# A nanobody at the surface of a Sphingomonas GAF domain

The target was a GAF domain-containing protein from Sphingomonas: MPDPMMVADEPARQDAVDRLDFRSKRWNDRLQGVVERAAELARTPIGAISIIDRARQWMIAKCGDVDGDVPRALSFCALAIHRPGEALVVPDALRDPRFANNPLVAKTPPIRFYVGIPLVDRGGYPLGALCVIDHEARDSLPDLYDLAALAREAERIFVQPN

The starting nanobody, numbered sequentially like the target: QVQLQESGGGLVQAGGSLRLSCAASGRISSNYLVGWFRQAPGKEREFVATVLWSGGSAVYADFVKGRFTLSRDNAKNMVYLQMNSLKPEDTAVYYCGAEEIRGGFINFLNLAYWGQGTQVTVSS

Here is the predicted structure of the unmutated complex.
Amino acid sequence: MPDPMMVADEPARQDAVDRLDFRSKRWNDRLQGVVERAAELARTPIGAISIIDRARQWMIAKCGDVDGDVPRALSFCALAIHRPGEALVVPDALRDPRFANNPLVAKTPPIRFYVGIPLVDRGGYPLGALCVIDHEARDSLPDLYDLAALAREAERIFVQPN
Amino acid sequence: QVQLQESGGGLVQAGGSLRLSCAASGRISSNYLVGWFRQAPGKEREFVATVLWSGGSAVYADFVKGRFTLSRDNAKNMVYLQMNSLKPEDTAVYYCGAEEIRGGFINFLNLAYWGQGTQVTVSS
Repeated sequence: MPDPMMVADEPARQDAVDRLDFRSKRWNDRLQGVVERAAELARTPIGAISIIDRARQWMIAKCGDVDGDVPRALSFCALAIHRPGEALVVPDALRDPRFANNPLVAKTPPIRFYVGIPLVDRGGYPLGALCVIDHEARDSLPDLYDLAALAREAERIFVQPN
Repeated sequence: QVQLQESGGGLVQAGGSLRLSCAASGRISSNYLVGWFRQAPGKEREFVATVLWSGGSAVYADFVKGRFTLSRDNAKNMVYLQMNSLKPEDTAVYYCGAEEIRGGFINFLNLAYWGQGTQVTVSS
């Protein structure tokens, strides 16, 4: 299984995160609109945009009840960023060997359903993910291209001036 | 196992219209995503429009929104792309693609099933 702490070119990836300078940005309602639309399209209680900054996940926009600041080692988004051209789909985290023993799956409220689309900078380096989360496993899945379109919108917001 | 066959391509003048068809055979369940992609010579294949086999609204790439309409006929196992107001930059081979959405990683550019493609050429 891929190491959630190491992507293929982690120094370059972290340089891209550093250049984003996300802690100094005022994303205001633009990113919030994206996560709310993602949750609506997926019909999930939670939508979020994460940044994977060194050893931590930081949710810079979210709707719904989820712990946004977690260790990278536990982050579903940290796994998703290993494949920036792909969606990570977890219909039932209890049945997924990558996450079945993850404390986030067992806590209250639990993470049981996850879909994540990596967010990349202009060089293709993954910064984090647009994700949708449910506390219950799901049989039906969203159209991933709907979520991918929202991910591209978030990427466009990242490159705009304040 | 799913098989896809496109038809309806051809030569059309700028401003014209074409309707592409994709005949699907084999087992397609509600968790399938089906859609249209295109590839111009020397370029990477790109997303055009998709829909879930179970239903719902189609999803369109920004560059074609408003000009193209995706529809499906599940009774006939068909997916259509109505292309209006065609431009020379729409010239490409158009592919029908399909993927069952399951747990794991799903690649947006390399779906499990593809047709052979149908050529669309838009002359100025």

All structures and effects described here came from a model's predictions of the complex, and none was measured.

## The CDR3 contact surface

Round 1 made three substitutions in the binder's CDR3 loop: isoleucine 101 to phenylalanine, phenylalanine 105 to glutamine and phenylalanine 108 to glutamate. The model rated the variant far less likely to bind and could not place it reliably, so the starting sequence remained the working design. Originally, Ile101 lay against the target's Leu141 and Leu144, Phe105 against Leu79, Ala80, Arg83, Glu86 and Leu88, and Phe108 against a patch including Ala87, Ile117, Leu144, Tyr145 and Ala148. Polar side chains probably suited these largely greasy surfaces poorly.

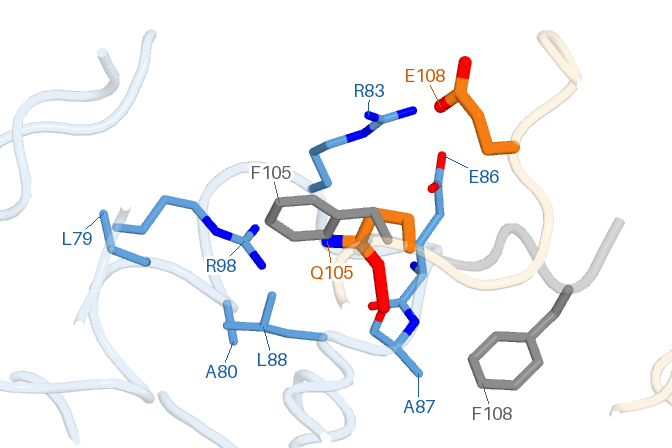
Phenylalanine 105 to glutamine and phenylalanine 108 to glutamate near the target's Leu79, Ala87 and Leu88, with old side chains gray, new ones orange and target residues blue. Each close-up shows one of several predicted models, with close polar atoms joined by dashes; the text follows the consensus of the predictions, so the two can differ.

Round 2 changed tyrosine 32 to phenylalanine in CDR1 and isoleucine 106 to valine in CDR3. By the model, this design was more likely to bind, and it became the working design. Neither residue at 32 touched the target consistently. Like isoleucine, Val106 made a backbone hydrogen bond with the target's Ala87 and rested on Leu144, so the contacts did not explain the gain.

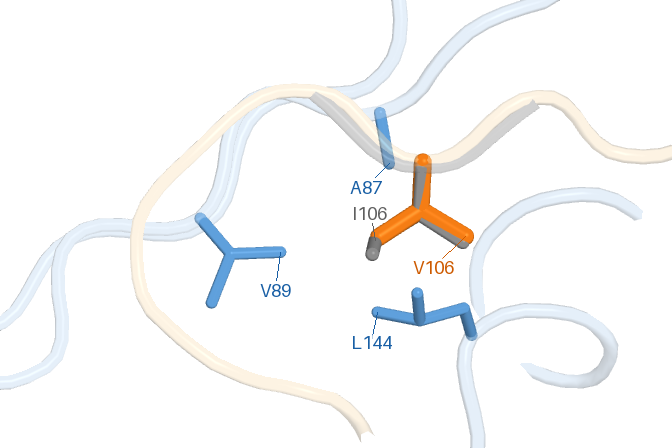
Isoleucine 106 to valine beside the target's Ala87, Val89 and Leu144.

Round 3 brought glutamate 99 to aspartate and glycine 103 to aspartate, both in CDR3. The predicted likelihood of binding rose, and both were carried forward. Position 99 had no lasting target contact either way. Gly103 had only grazed the target, whereas Asp103 formed a backbone hydrogen bond with its Arg98, a possible source of the gain. Meanwhile the binder's Asn31 and Leu33 lost their contacts, and its Phe47, Leu52 and Val59 gained ones along the target's Leu141 to Asp143.

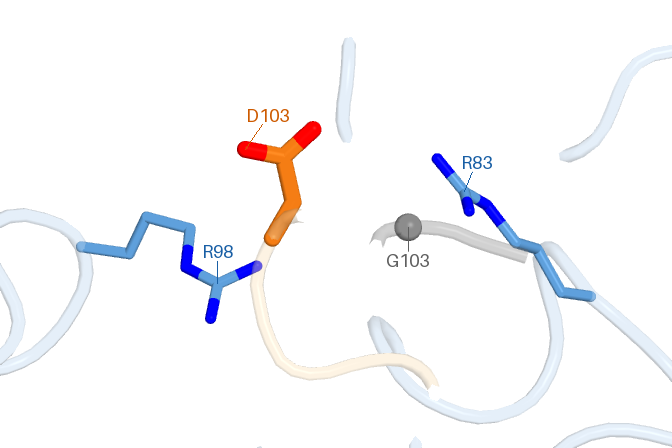
Glycine 103 to aspartate near the target's Arg83 and Arg98, with the old binder laid onto the new pose.

## Around the target's Val89 and Tyr145

Round 4 tried glycine 104 to glutamate and leucine 109 to phenylalanine in CDR3. Binding became far less likely in the model, and the pair was dropped. Glu104 kept glycine's backbone hydrogen bond with the target's Val89 but brought a negative charge near Asp96, which may have repelled it. Phe109 touched the target's Ala148 where leucine had touched Tyr145. A new salt bridge from the binder's Asp103 to the target's Arg83 did not rescue the variant.

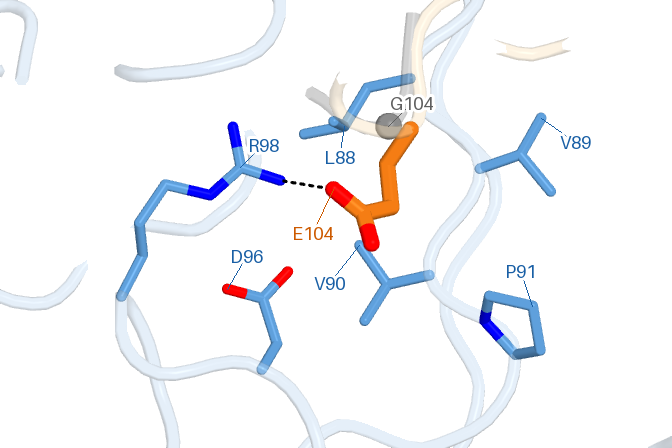
Glycine 104 to glutamate near the target's Val89, Asp96 and Arg98.

Round 5 paired serine 57 to alanine, in CDR2, with leucine 109 to phenylalanine. The model judged it less likely to bind, leaving the working design unchanged. Alanine, like serine, only brushed the target's Asp139 and Ser140, while Phe109 reached both Tyr145 and Ala148. The contacts offered no clear cause, though this milder loss hinted that Glu104 had added to the previous one.

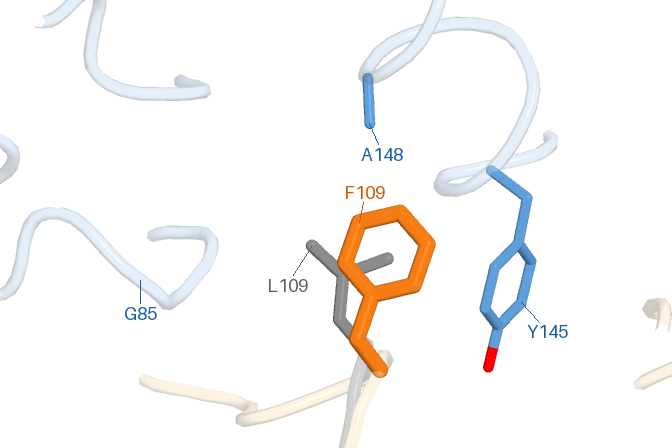
Leucine 109 to phenylalanine beside the target's Tyr145 and Ala148.

In round 6, serine 57 to asparagine came with aspartate 103 to glutamine. The modelled chance of binding was about the same, and neither was adopted. Asn57 stayed at the fringe, by the target's Ser140. Gln103 preserved the backbone hydrogen bond with the target's Arg98, suggesting that a negative charge was not essential there.

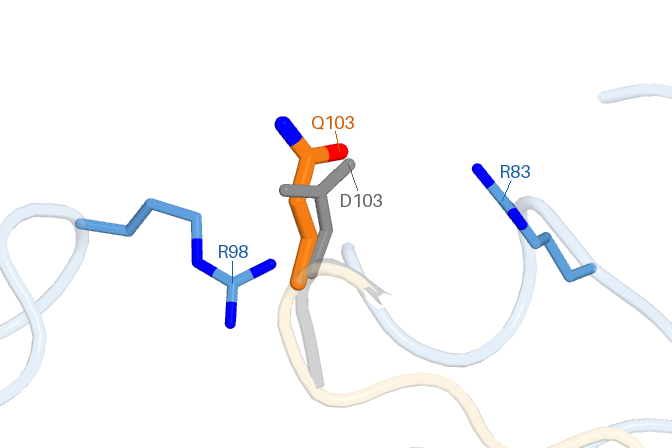
Aspartate 103 to glutamine near the target's Arg83 and Arg98.

Round 7 combined aspartate 103 to glutamate with phenylalanine 108 to leucine. This variant was far less likely to bind, by the model, and was discarded. Glu103 kept the bond to the target's Arg98 and added a salt bridge with Arg83. Leu108 held on to the target's Ala87, Leu144 and Tyr145 but lost Glu86, Ile117 and Ala148, while the binder's Ile101 and Leu109 slipped off Val89 and Tyr145. The smaller side chain may have underfilled the space left by the ring.

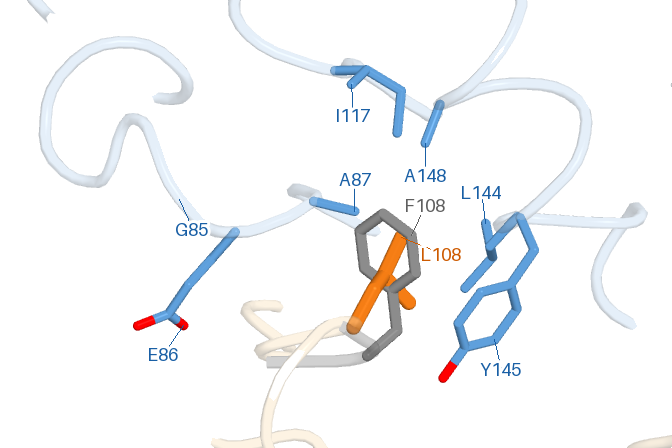
Phenylalanine 108 to leucine among the target's Ala87, Ile117, Leu144, Tyr145 and Ala148.

## The target's Leu88 patch and the CDR2 flank

Round 8 tested phenylalanine 105 to aspartate and asparagine 107 to histidine in CDR3. Predicted binding became far less likely, with no dependable pose, and both were rejected. Phe105 had covered the target's Leu79, Ala80 and Leu88, and both it and Asn107 had touched Glu86. A short, acidic side chain was plausibly a poor match for hydrophobic residues with a glutamate next door.

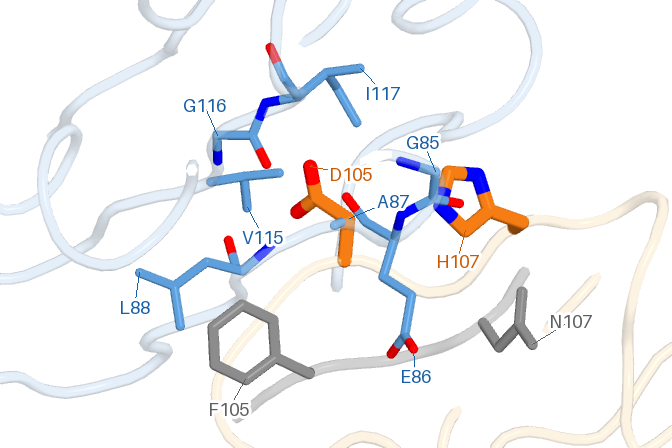
Phenylalanine 105 to aspartate and asparagine 107 to histidine near the target's Glu86 and Leu88, with the variant laid onto the earlier pose.

Round 9 changed leucine 52 to phenylalanine in CDR2 and leucine 109 to serine. The model found the result far less likely to bind, so the working design stood. Phe52 extended leucine's contact with the target's Leu141 to Asp139 and Ser140. Ser109, however, left the target's Tyr145 and merely skimmed Gly85, and the binder's Ile101 and Phe108 lost Val89 and Ile117. Weaker hydrophobic packing along CDR3 may have outweighed the wider CDR2 contact.

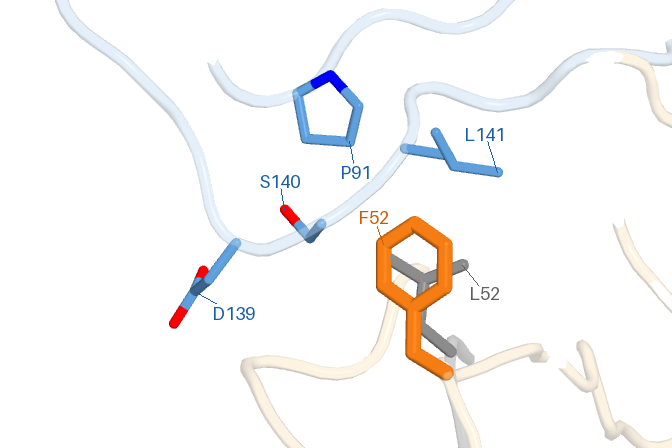
Leucine 52 to phenylalanine beside the target's Asp139, Ser140 and Leu141.

Round 10 introduced threonine 50 to serine in CDR2 and phenylalanine 105 to leucine. The chance of binding fell sharply in the model, and neither was kept. Position 50 lost its faint touch on the target's Tyr145. Leu105 still met the target's Arg83 and Leu88 but no longer Leu79, Ala80 or Glu86, suggesting that this patch needed a broad ring as well as a greasy side chain.

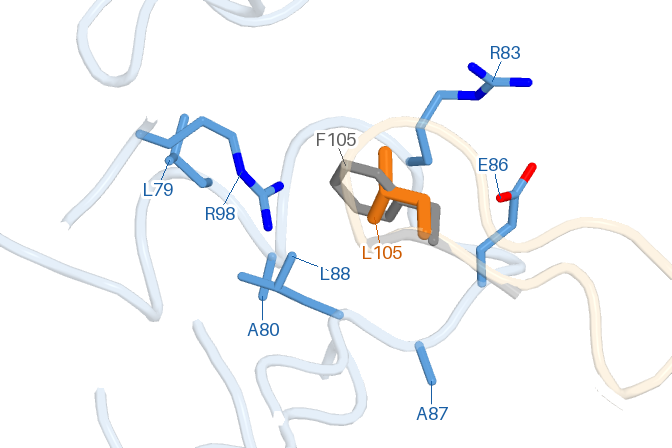
Phenylalanine 105 to leucine among the target's Leu79, Ala80, Arg83 and Leu88.

## The CDR3 backbone and its neighbors

Round 11 made aspartate 103 to asparagine and valine 106 to arginine. By the model, the variant was far less likely to bind, and lacking a credible pose it was set aside. The original residues had made backbone hydrogen bonds with the target's Arg98 and Ala87, respectively. Since an amide had been tolerated at 103 in round 6, the long, charged arginine was the likelier cause.

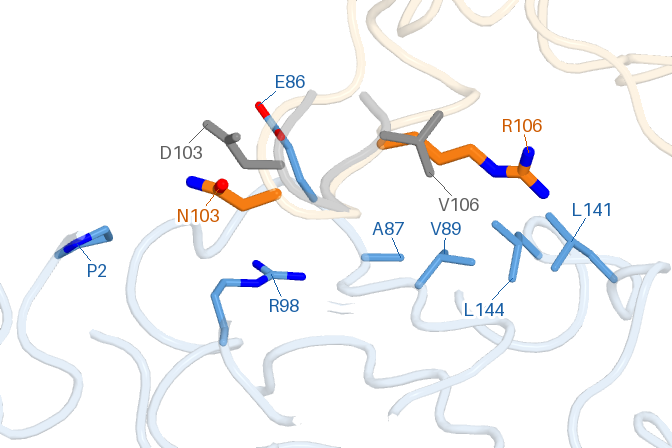
Valine 106 to arginine and aspartate 103 to asparagine near the target's Ala87, Arg98 and Leu144.

Round 12 joined glycine 104 to lysine, asparagine 107 to aspartate and leucine 109 to threonine. These made binding far less likely in the model, which found no reliable pose, and none was retained. Lysine may have crowded the backbone pairing with the target's Val89, aspartate may have repelled Glu86, and threonine offered less hydrophobic surface to Tyr145. Their effects could not be separated.

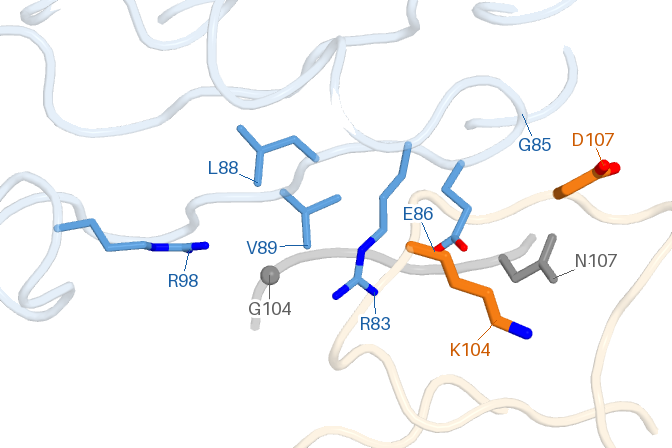
Glycine 104 to lysine and asparagine 107 to aspartate near the target's Glu86 and Val89, with the variant laid onto the earlier pose.

Round 13 tried leucine 52 to valine, phenylalanine 105 to leucine and, in CDR3, leucine 111 to lysine. The model deemed this far less likely to bind and could not position it convincingly, so the working design stayed. The substitutions shortened the side chains that had rested on the target's Leu141 and Leu88, and put a charge where Leu111 had brushed Tyr145. Any of them could have contributed.

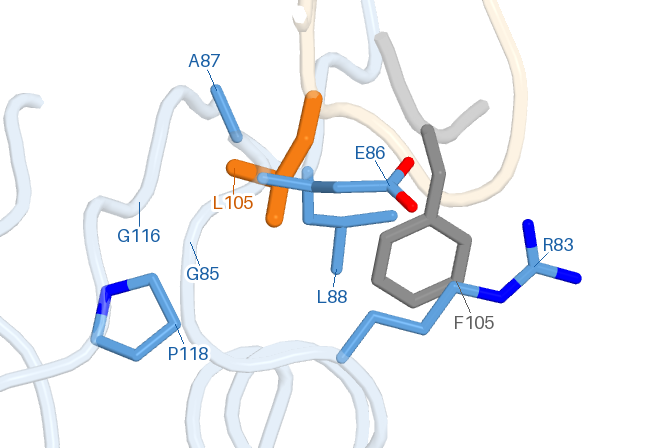
Phenylalanine 105 to leucine near the target's Arg83, Glu86 and Leu88, with the variant laid onto the earlier pose.

Round 14 changed glycine 56 to tyrosine in CDR2, with arginine 102 to asparagine and glycine 104 to arginine in CDR3. Again the predicted chance of binding dropped steeply, no trustworthy pose emerged, and the set was discarded. Gly56 and Arg102 had only skirted the target's Asp139 and Arg83. With long side chains of either charge at 104 appearing only in poor variants, glycine's small size or flexibility may have mattered beside the target's Val89.

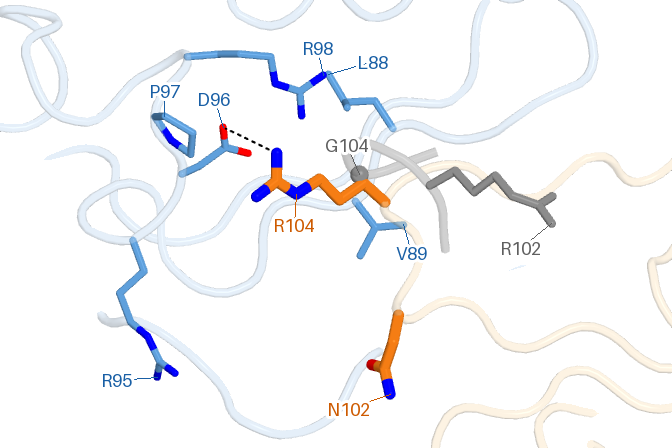
Glycine 104 to arginine and arginine 102 to asparagine near the target's Val89, Asp96 and Arg98.

## The aromatic positions of CDR3

Round 15 combined serine 57 to glutamate, phenylalanine 105 to tryptophan and valine 106 to isoleucine. The model rated it more likely to bind, and it became the working design. Glu57 lightly touched the target's Arg43 and Ser140, and the restored Ile106 kept the backbone bond with Ala87. Trp105 covered the target's Leu79, Arg83, Glu86 and Leu88, though not Ala80. The binder's Leu52 also gained Ser140, while Phe108 lost Ile117. The broader ring may have helped, but its share was not isolated.

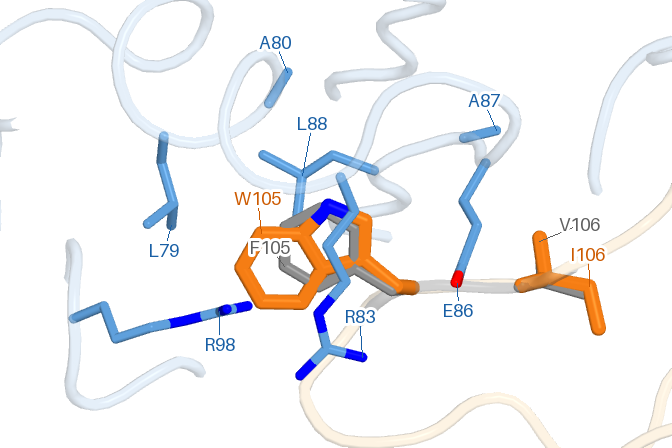
Phenylalanine 105 to tryptophan and valine 106 to isoleucine near the target's Leu79, Arg83, Ala87 and Leu88.

Round 16 paired valine 59 to tyrosine, in CDR2, with phenylalanine 108 to leucine. Binding was less likely by the model, and neither was carried forward. Tyr59 kept valine's contacts with the target's Pro142 and Asp143, adding packing and a hydrogen bond to the backbone at Leu141. Leu108 retained the target's Leu144 and Tyr145 but lost Glu86, Ala87 and Ala148, again suggesting that leucine was too small.

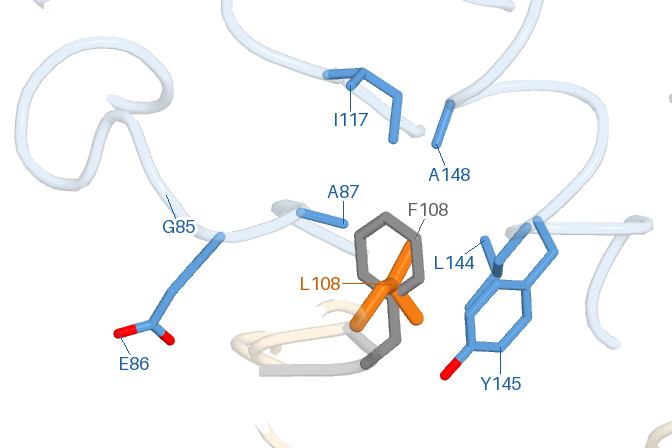
Phenylalanine 108 to leucine among the target's Ala87, Leu144, Tyr145 and Ala148.

## What this target wants

The best design came from round 15. It carried Phe32, Glu57, Asp99, Asp103 and Trp105, had a confidently modelled interface and was predicted to be far more likely to bind than the start.

Its sequence: QVQLQESGGGLVQAGGSLRLSCAASGRISSNFLVGWFRQAPGKEREFVATVLWSGGEAVYADFVKGRFTLSRDNAKNMVYLQMNSLKPEDTAVYYCGADEIRDGWINFLNLAYWGQGTQVTVSS

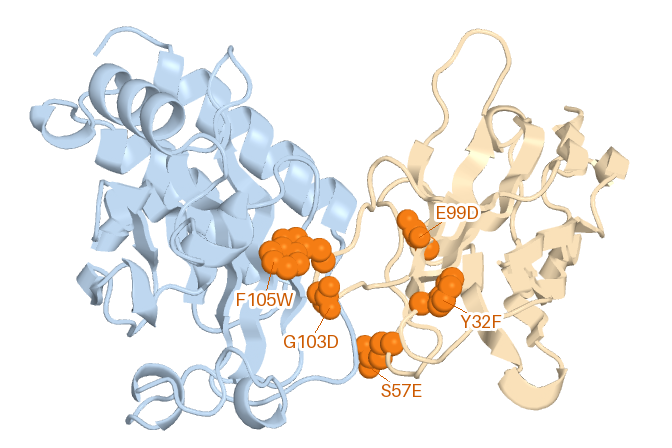
The final complex, with the target pale blue, the binder pale orange and side chains that differ from the start as orange spheres.

The predictions favored a CDR3 that paired its backbone with the target's Ala87 and Val89, using glycine at 104 and isoleucine or valine at 106. They favored large aromatics alongside: tryptophan or phenylalanine at 105 over the target's Leu79 and Leu88, and phenylalanine at 108 against Leu144, Tyr145 and Ala148. The binder's Phe37, Phe47 and Leu109 added packing on Tyr145, while Leu52 and Val59 covered the target's Ser140 to Asp143. Aspartate or glutamine served at 103, by the target's Arg98.

Substitutions always came in groups, so individual preferences remain inferences. Even so, the predictions argued against smaller or polar residues at 105 and 108, long charged ones at 104 and 106, and replacing Leu109. An added salt bridge or hydrogen bond did not rescue variants that also lost hydrophobic packing.